# Substitutions at the interface of a GrdX minibinder

The starting design is a 72-residue helical minibinder that rests against the bacterial protein GrdX.

Target sequence: MKLITNNPRFSNEKVRNIEVEYYDIEYLDVLKKVRDYVHENWEIVTHPLYGSVKPNETIYRSVVIKKNNELDVASINLISEAVGTFEKFRKNKEVPQWTDRVKDDFSVIDYDLLLNAINRIL

Starting binder sequence: SPSPEEIRKMREAARYALQLADGPLFAGLRKVLKRYLAGELNYDELNEEVDKLPAHQKAFMKAMARIQMAQN

The predicted pose of the binder on its target:
């Protein structure tokens, strides 16, 4: 399994037996990387919008995927819908310029919610 | 004492946190948030109960509250 994330809290953390791929990229770019993996026969394990506090405000996204032997149609639909939902929310609204303190708060929430999702599945 | 605006924002933070805090990692926090939203705890009592929670649940709720207070 892989964790695709832009959350720096994962960059030096062990997350069970999951390979962490940290990138200093935007929220949408995380979703697009997950979409690329899905087209290479990776399956989405954690919902790509799981735990979004406010979809137009958070800057962090973390998604767990796993290698499959074939294209997973459910994952294609899921990531396509997630990208579309994100773009719809961002069409009329920019992400606020958060202070470093609030950015850190968003990183804590993303980290804890992803660990909760992993604990429910694994 | 918290202002009426701070009380409103804390209640919103509690609602969002309860929506997201699903699973065994949040069991203590869920109980505290349910009591707060039911009116069994006031603003100060909520903070006292949150401060007693395990570090990750306390950090999660503090983060949710700060994000909500930063709105506007």
């Amino acid at each position: 399994m892989k964790l695709i994330t832009n959350n720096p809290r994962f960059s030096n953390e062990k997350v069970r037996n999951i390979e962490v791929e940290y990138y200093d990229i935007e929220y949408l770019d995380v979703l697009k990387k997950v979409r690329d993996y899905v087209h290479e026969n990776w399956e989405i394990v954690t919902h790509p919008l799981y735990g979004s506090v406010k979809p137009n405000e958070t800057i962090y996204r973390s998604v767990v995927i796993k290698k499959n032997n074939e294209l997973d149609v459910a994952s294609i639909n899921l990531i396509s819908e997630a990208v579309g939902t994100f773009e719809k929310f961002r069409k009329n609204k920019e992400v606020p310029q958060w202070t470093d303190r609030v950015k850190d708060d968003f990183s804590v929430i993303d980290y804890d919610l992803l660990l909760n999702a992993i604990n429910r599945i694994l | 004492s918290p202002s009426p605006e701070e009380i409103r924002k804390m209640r919103e933070a509690a609602r969002y946190a309860l929506q997201l805090a699903d699973g065994p990692l949040f069991a203590g926090l869920r109980k505290v948030l349910k009591r707060y939203l039911a009116g069994e705890l006031n603003y100060d009592e909520l903070n006292e109960e949150v401060d007693k929670l395990p570090a990750h649940q306390k950090a999660f709720m503090k983060a949710m509250a700060r994000i909500q207070m930063a709105q506007n």

All structures here are computed, and every statement about binding is a prediction drawn from a modeled interface, not a measurement.

The binder's fourth helix lays F60, A63, M64, R66 and I67 along a helical stretch of the target, where nonpolar F106, V108, I109 and L113 lie among charged R101, D105 and D112. From the binder's first helix, Y16 meets target K54, and L20 meets target G51, V53 and L113. The following loop places binder D22, L25 and F26 around target N116, while binder Q71 reaches a target loop at K54 and E57.

Each trial makes one substitution in the template, meaning the best design so far. Substitutions always refer to the binder.

## Trial 1: A63W

The A63W variant should bind GrdX less tightly than the template. A63, on the fourth helix, nestles against target D105, V108 and I109, whereas the tryptophan variant cannot be placed reliably on the target. An indole ring probably needs more room than the facing helices allow. Alanine stays.

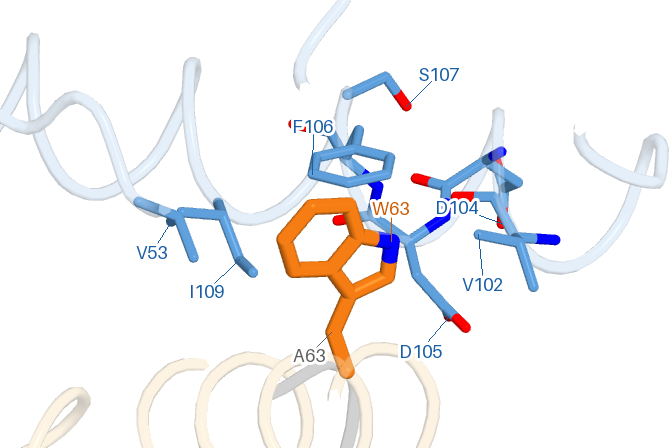
A63W is overlaid on the earlier design's pose near target D105, F106 and I109, with the old side chain gray, the new one orange and target residues blue. The close-ups each come from a single predicted structure, whose polar contacts are dashed; a bond that most other predictions lack is treated as absent in the text.

## Trial 2: I67W

In the modeled complex, I67W binds less favorably than the template. I67 sits a helical turn beyond binder A63 and touches target D105 and F106. With tryptophan, no dependable binding arrangement emerges. Both residues are hydrophobic, so size or shape is the likely difficulty, and isoleucine is retained.

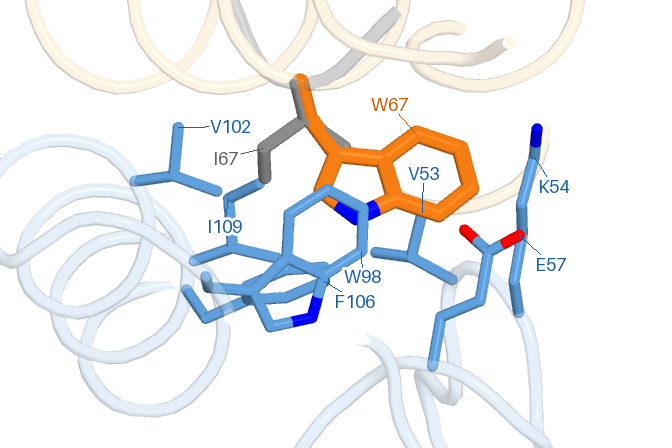
I67W is superimposed on the earlier design's pose, among target V53, W98, V102 and F106.

## Trial 3: R66F

Predicted affinity is lower for R66F than for the template. On the fourth helix, R66 forms a salt bridge with target D105, although it also lies against the like-charged target R101. The variant's position on GrdX is uncertain, but phenylalanine can pair with neither charge and plausibly suits this polar patch poorly. The substitution is dropped.

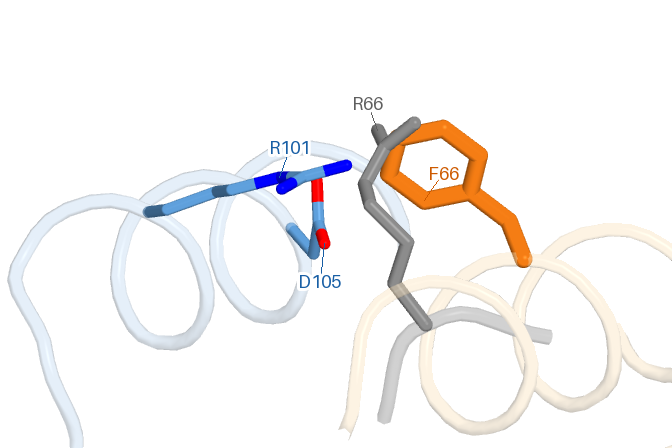
R66F is shown beside target R101 and D105.

## Trial 4: A59R

The binder with A59R is predicted to outbind the template. A59, also on the fourth helix, only grazes target V108. Arginine lies against that valine and forms a salt bridge with target D112. Its hydrocarbon stem and positive tip seem well matched to a nonpolar surface beside an acid. A59R joins the template.

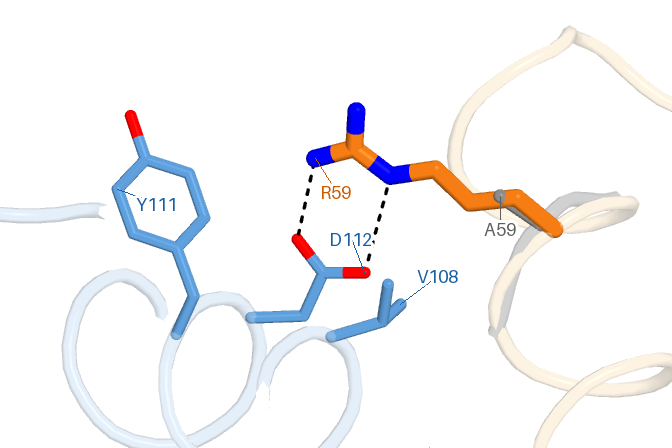
A59R appears with target V108, Y111 and D112.

## Trial 5: Q71M

Q71M moves computed affinity above the template's. Near the binder's C terminus, Q71 hydrogen-bonds to target K54 and E57 and rests against target K54 and W98. Methionine keeps only a packing contact with target E57, so the contacts alone do not explain the gain. Exposed hydrogen bonds may be worth little here because water competes for them. Q71M is carried forward.

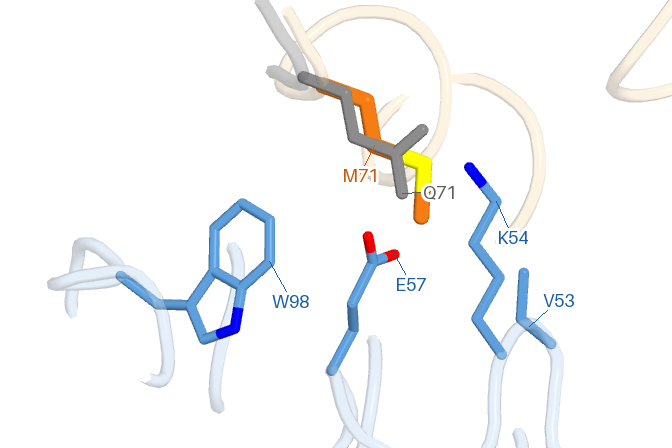
Q71M is drawn among target V53, K54, E57 and W98.

## Trial 6: A21F

With A21F applied, binding is expected to weaken. A21, in the loop after the first helix, makes only glancing contact with target L113. Phenylalanine packs against that leucine, but binder L20 loses contact with target V53, and binder D22 loses its backbone hydrogen bond to target N116. Accommodating the ring may displace its neighbors. The template keeps alanine.

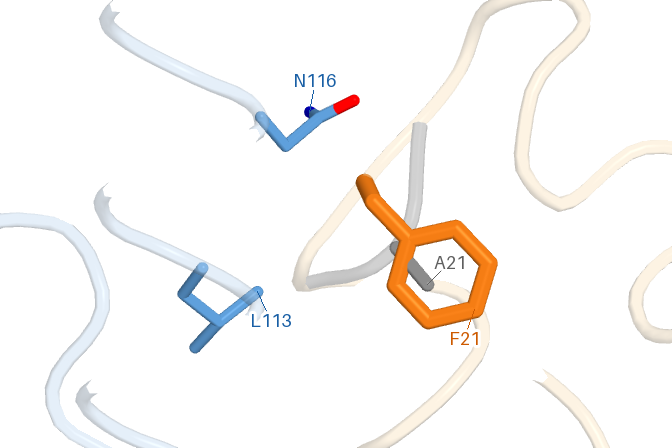
A21F is shown with target L113 and N116.

## Trial 7: D22T

The D22T variant should bind about as well as the template. In the same loop, threonine preserves the backbone hydrogen bond to target N116 but gives up aspartate's salt bridge with target R120. Binder M71 also loses contact with target E57. The salt bridge appears dispensable, but without a gain the template is unchanged.

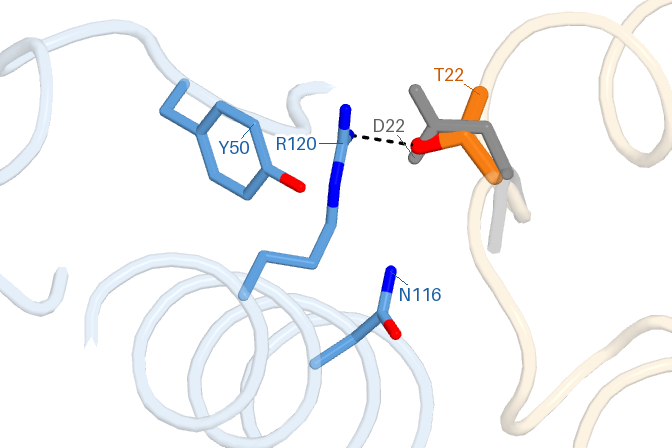
D22T appears alongside target Y50, N116 and R120.

## Trial 8: M71I

In the modeled complex, M71I binds about as favorably as the template. Isoleucine rests against target E57 just as methionine does, suggesting that this position near the chain's end accepts different nonpolar shapes. Methionine stays.

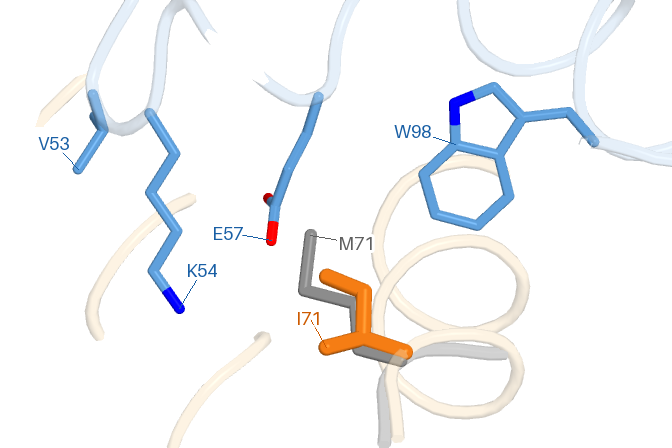
M71I is shown among target V53, K54, E57 and W98.

## Trial 9: L25Y

Predicted affinity is far higher for L25Y than for the template. In the template, loop residue L25 touches target N119. Tyrosine instead lies against target D112, L115 and N116 and hydrogen-bonds to that aspartate, while neighboring binder F26 gains contact with target D112 and L113.

A broad ring with a polar tip can serve both the nonpolar and the charged parts of this surface, and it may also seat the loop better. L25Y enters the template.

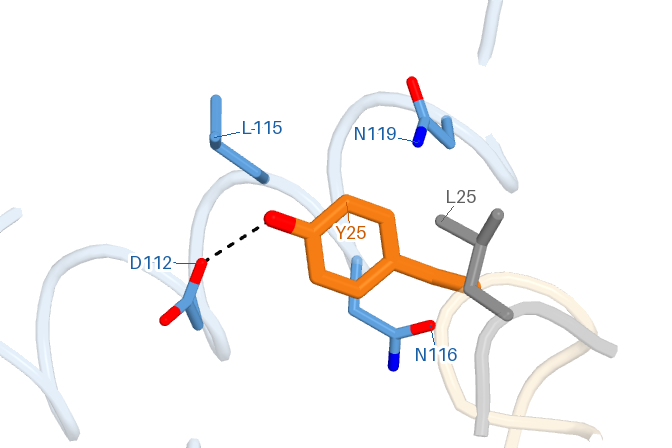
L25Y is drawn with target D112, L115, N116 and N119.

## Trial 10: F26I

The binder with F26I is predicted to fall far short of the template. The ring of F26 spans target D112, L113 and N116, whereas isoleucine makes no lasting contact with GrdX. Binder R59 also comes near the like-charged target R9. The shorter, branched side chain probably cannot reach from the loop to the target helix. Phenylalanine is retained.

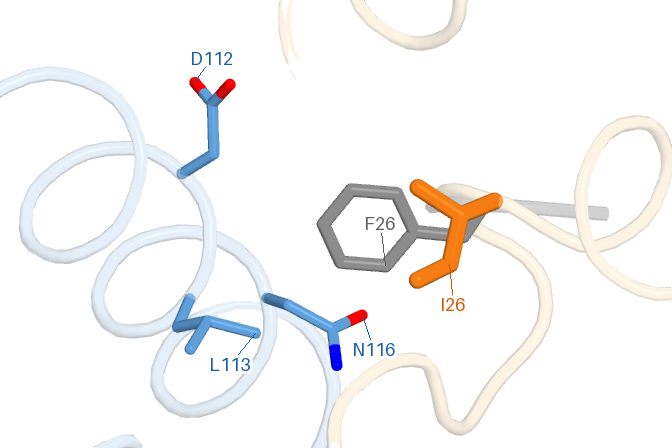
F26I appears beside target D112, L113 and N116.

## Trial 11: R66E

R66E leaves computed affinity roughly level with the template's. Arginine pairs with target D105 and sits near the like charge of target R101. Glutamate reverses this, pairing with the target's arginine while lying against its aspartate. Attraction and repulsion trade places, which may explain why either charge serves where phenylalanine does not. R66 remains.

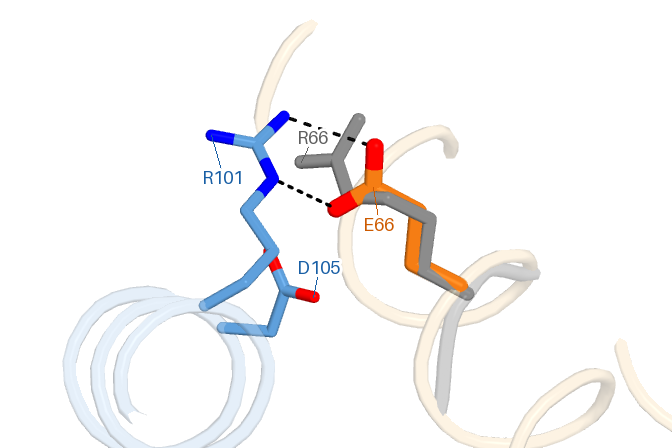
R66E is shown with target R101 and D105.

## Trial 12: A63W

With A63W applied to the present template, binding is expected to be greatly reduced. Alanine still fits against target D105, V108 and I109, and the tryptophan variant again has no reliable placement. The substitutions adopted elsewhere have apparently opened no room here, so alanine stays.

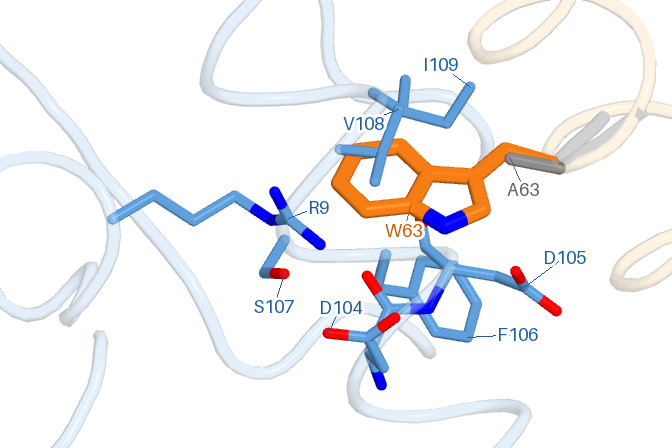
A63W is overlaid on the earlier design's pose near target R9, D105, V108 and I109.

## Trial 13: I67N

The I67N variant should bind much less tightly than the template. Isoleucine's packing against target D105 and F106 gives way to a complex too uncertain to interpret. Asparagine is similar in size but polar. Taken with I67W, this suggests that the site needs both nonpolar character and moderate bulk. I67 is kept.

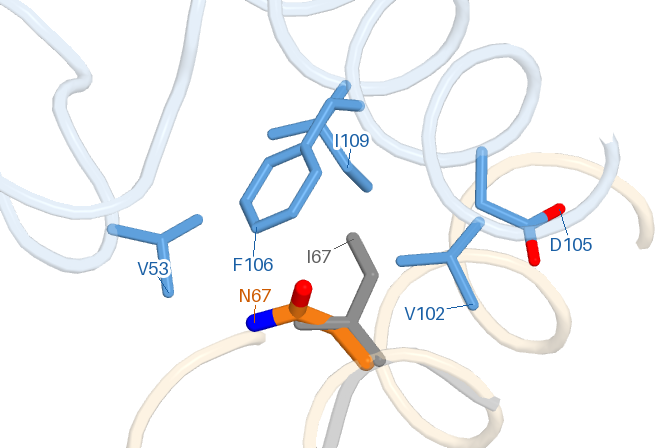
I67N is superimposed on the earlier design's pose beside target D105, F106 and I109.

## Trial 14: A21V

In the modeled complex, A21V binds about as favorably as the template. Alanine scarcely reaches target L113, and valine has no persistent target contact, although binder D22 gains packing against target R120. Position 21 seems to contribute little directly, tolerating a modest enlargement but not a phenyl ring. The template is unchanged.

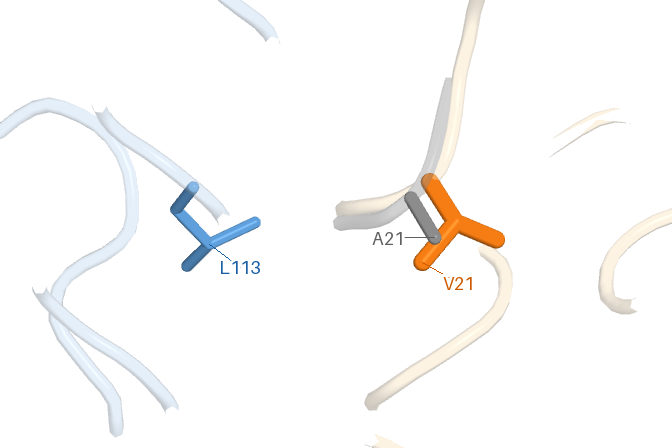
A21V is drawn with target L113.

## Trial 15: F60K

Predicted affinity is far lower for F60K than for the template. From the fourth helix, F60 covers target I109 and L113, while the lysine variant finds no well-defined position on GrdX. Replacing the ring probably removes hydrophobic packing and puts a charge against nonpolar side chains. F60 stays.

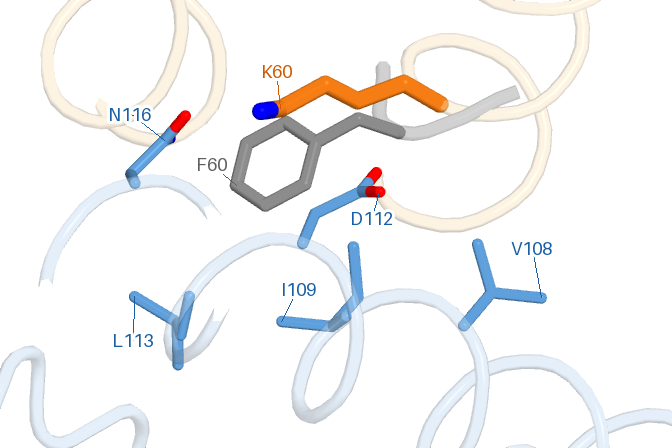
F60K appears among target V108, I109, D112, L113 and N116.

## Trial 16: G23N

The binder with G23N is predicted to underperform the template by a wide margin. Loop residue G23 only brushes target N116 and R120. Asparagine adds a hydrogen bond to target N116, but binder D22 loses its salt bridge to target R120, and binder Y25 loses its hydrogen bond and packing with target D112. Glycine permits backbone angles that other residues resist, so it may be needed to shape this loop. It is retained.

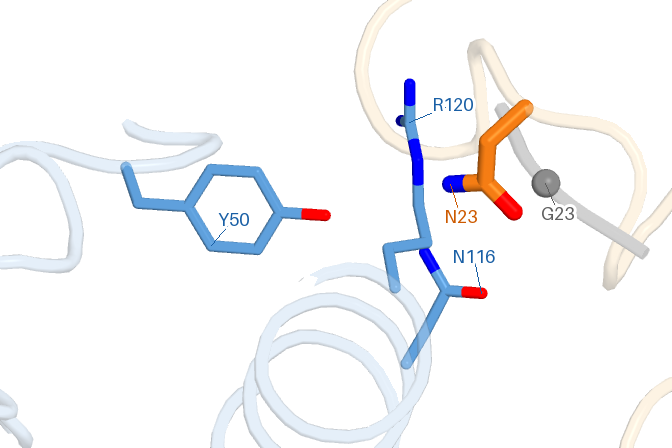
G23N is shown near target Y50, N116 and R120.

## Trial 17: F26Y

F26Y brings computed affinity below the template's. The ring still touches target L113 and N116, and a hydrogen bond to the backbone of target D112 replaces packing against that residue. However, binder Y25 loses its hydrogen bond to target D112 and its packing against target D112 and L115. The added hydroxyl seems to find a partner at its neighbor's expense, and the substitution is set aside.

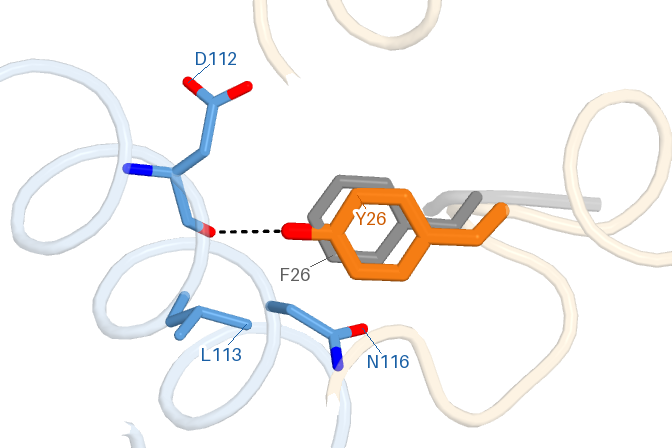
F26Y is drawn beside target D112, L113 and N116.

## Trial 18: D22T

With D22T applied to the present template, binding is expected to stay about the same. Here aspartate offers a salt bridge to target R120. Threonine replaces it with a hydrogen bond to that arginine and adds a backbone hydrogen bond to target N116. As before, a negative charge seems optional at this position. D22 remains.

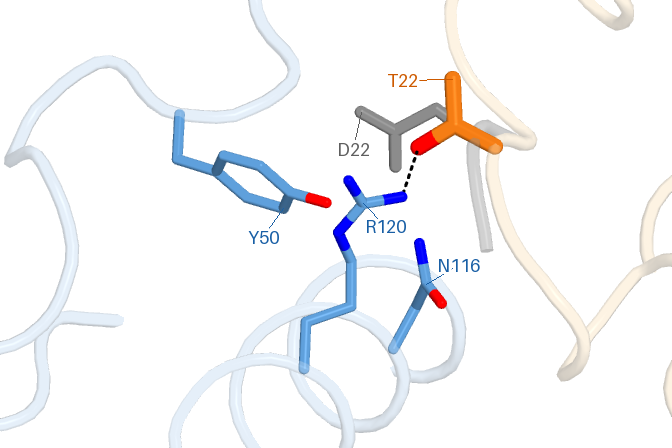
D22T is shown with target Y50, N116 and R120.

## Trial 19: A63V

The A63V variant should bind far less tightly than the template. Valine touches target D105, V108 and I109 just as alanine does, so the contacts do not account for the loss. Together with A63W, the result suggests a gap too tight for even a small branched side chain; valine's weaker preference for helices may also contribute. Alanine is kept.

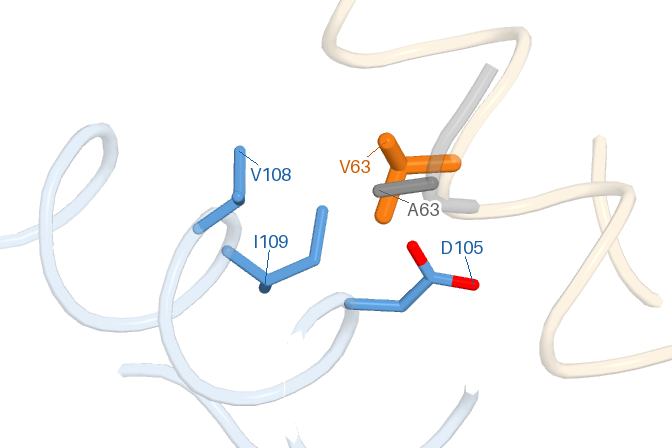
A63V appears against target D105, V108 and I109.

## The design with L25Y, A59R and Q71M

The best design overall carries L25Y, A59R and Q71M. It is predicted to bind far better than the starting design, and its interface is modeled with confidence.

Final binder sequence: SPSPEEIRKMREAARYALQLADGPYFAGLRKVLKRYLAGELNYDELNEEVDKLPAHQKRFMKAMARIQMAMN

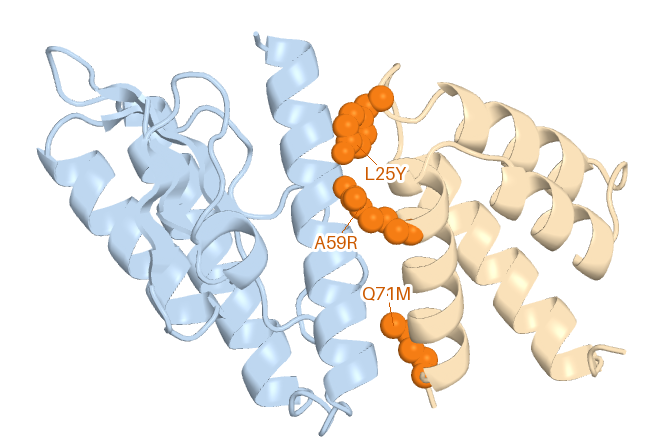
The whole final complex shows the target in pale blue and the binder in pale orange, with the side chains introduced by L25Y, A59R and Q71M as orange spheres.

## What GrdX wants from a binder

The predictions favor a closely fitted nonpolar face on the binder's fourth helix: phenylalanine at 60 over target I109 and L113, alanine at 63, and isoleucine at 67 against target F106. Binder L20 and M64 also pack against the target, although no trial tests them. Beside this face, charged side chains with partners are favored, with arginine at 59 reaching target D112 and either arginine or glutamate at 66.

In the loop after the binder's first helix, the predictions favor glycine at 23, tyrosine at 25 to engage target D112 and L115, and phenylalanine at 26 to cover target L113 and N116. Other binder positions allow more freedom: alanine or valine at 21, aspartate or threonine at 22, and methionine or isoleucine at 71.

The changes to avoid, by these predictions, are added bulk at binder position 63, large rings at 21, 66 or 67, lysine at 60, asparagine at 67 and isoleucine at 26. A new contact also needs to be weighed against its surroundings, since A21F, G23N and F26Y each make one while their neighbors lose others, and each lowers predicted affinity.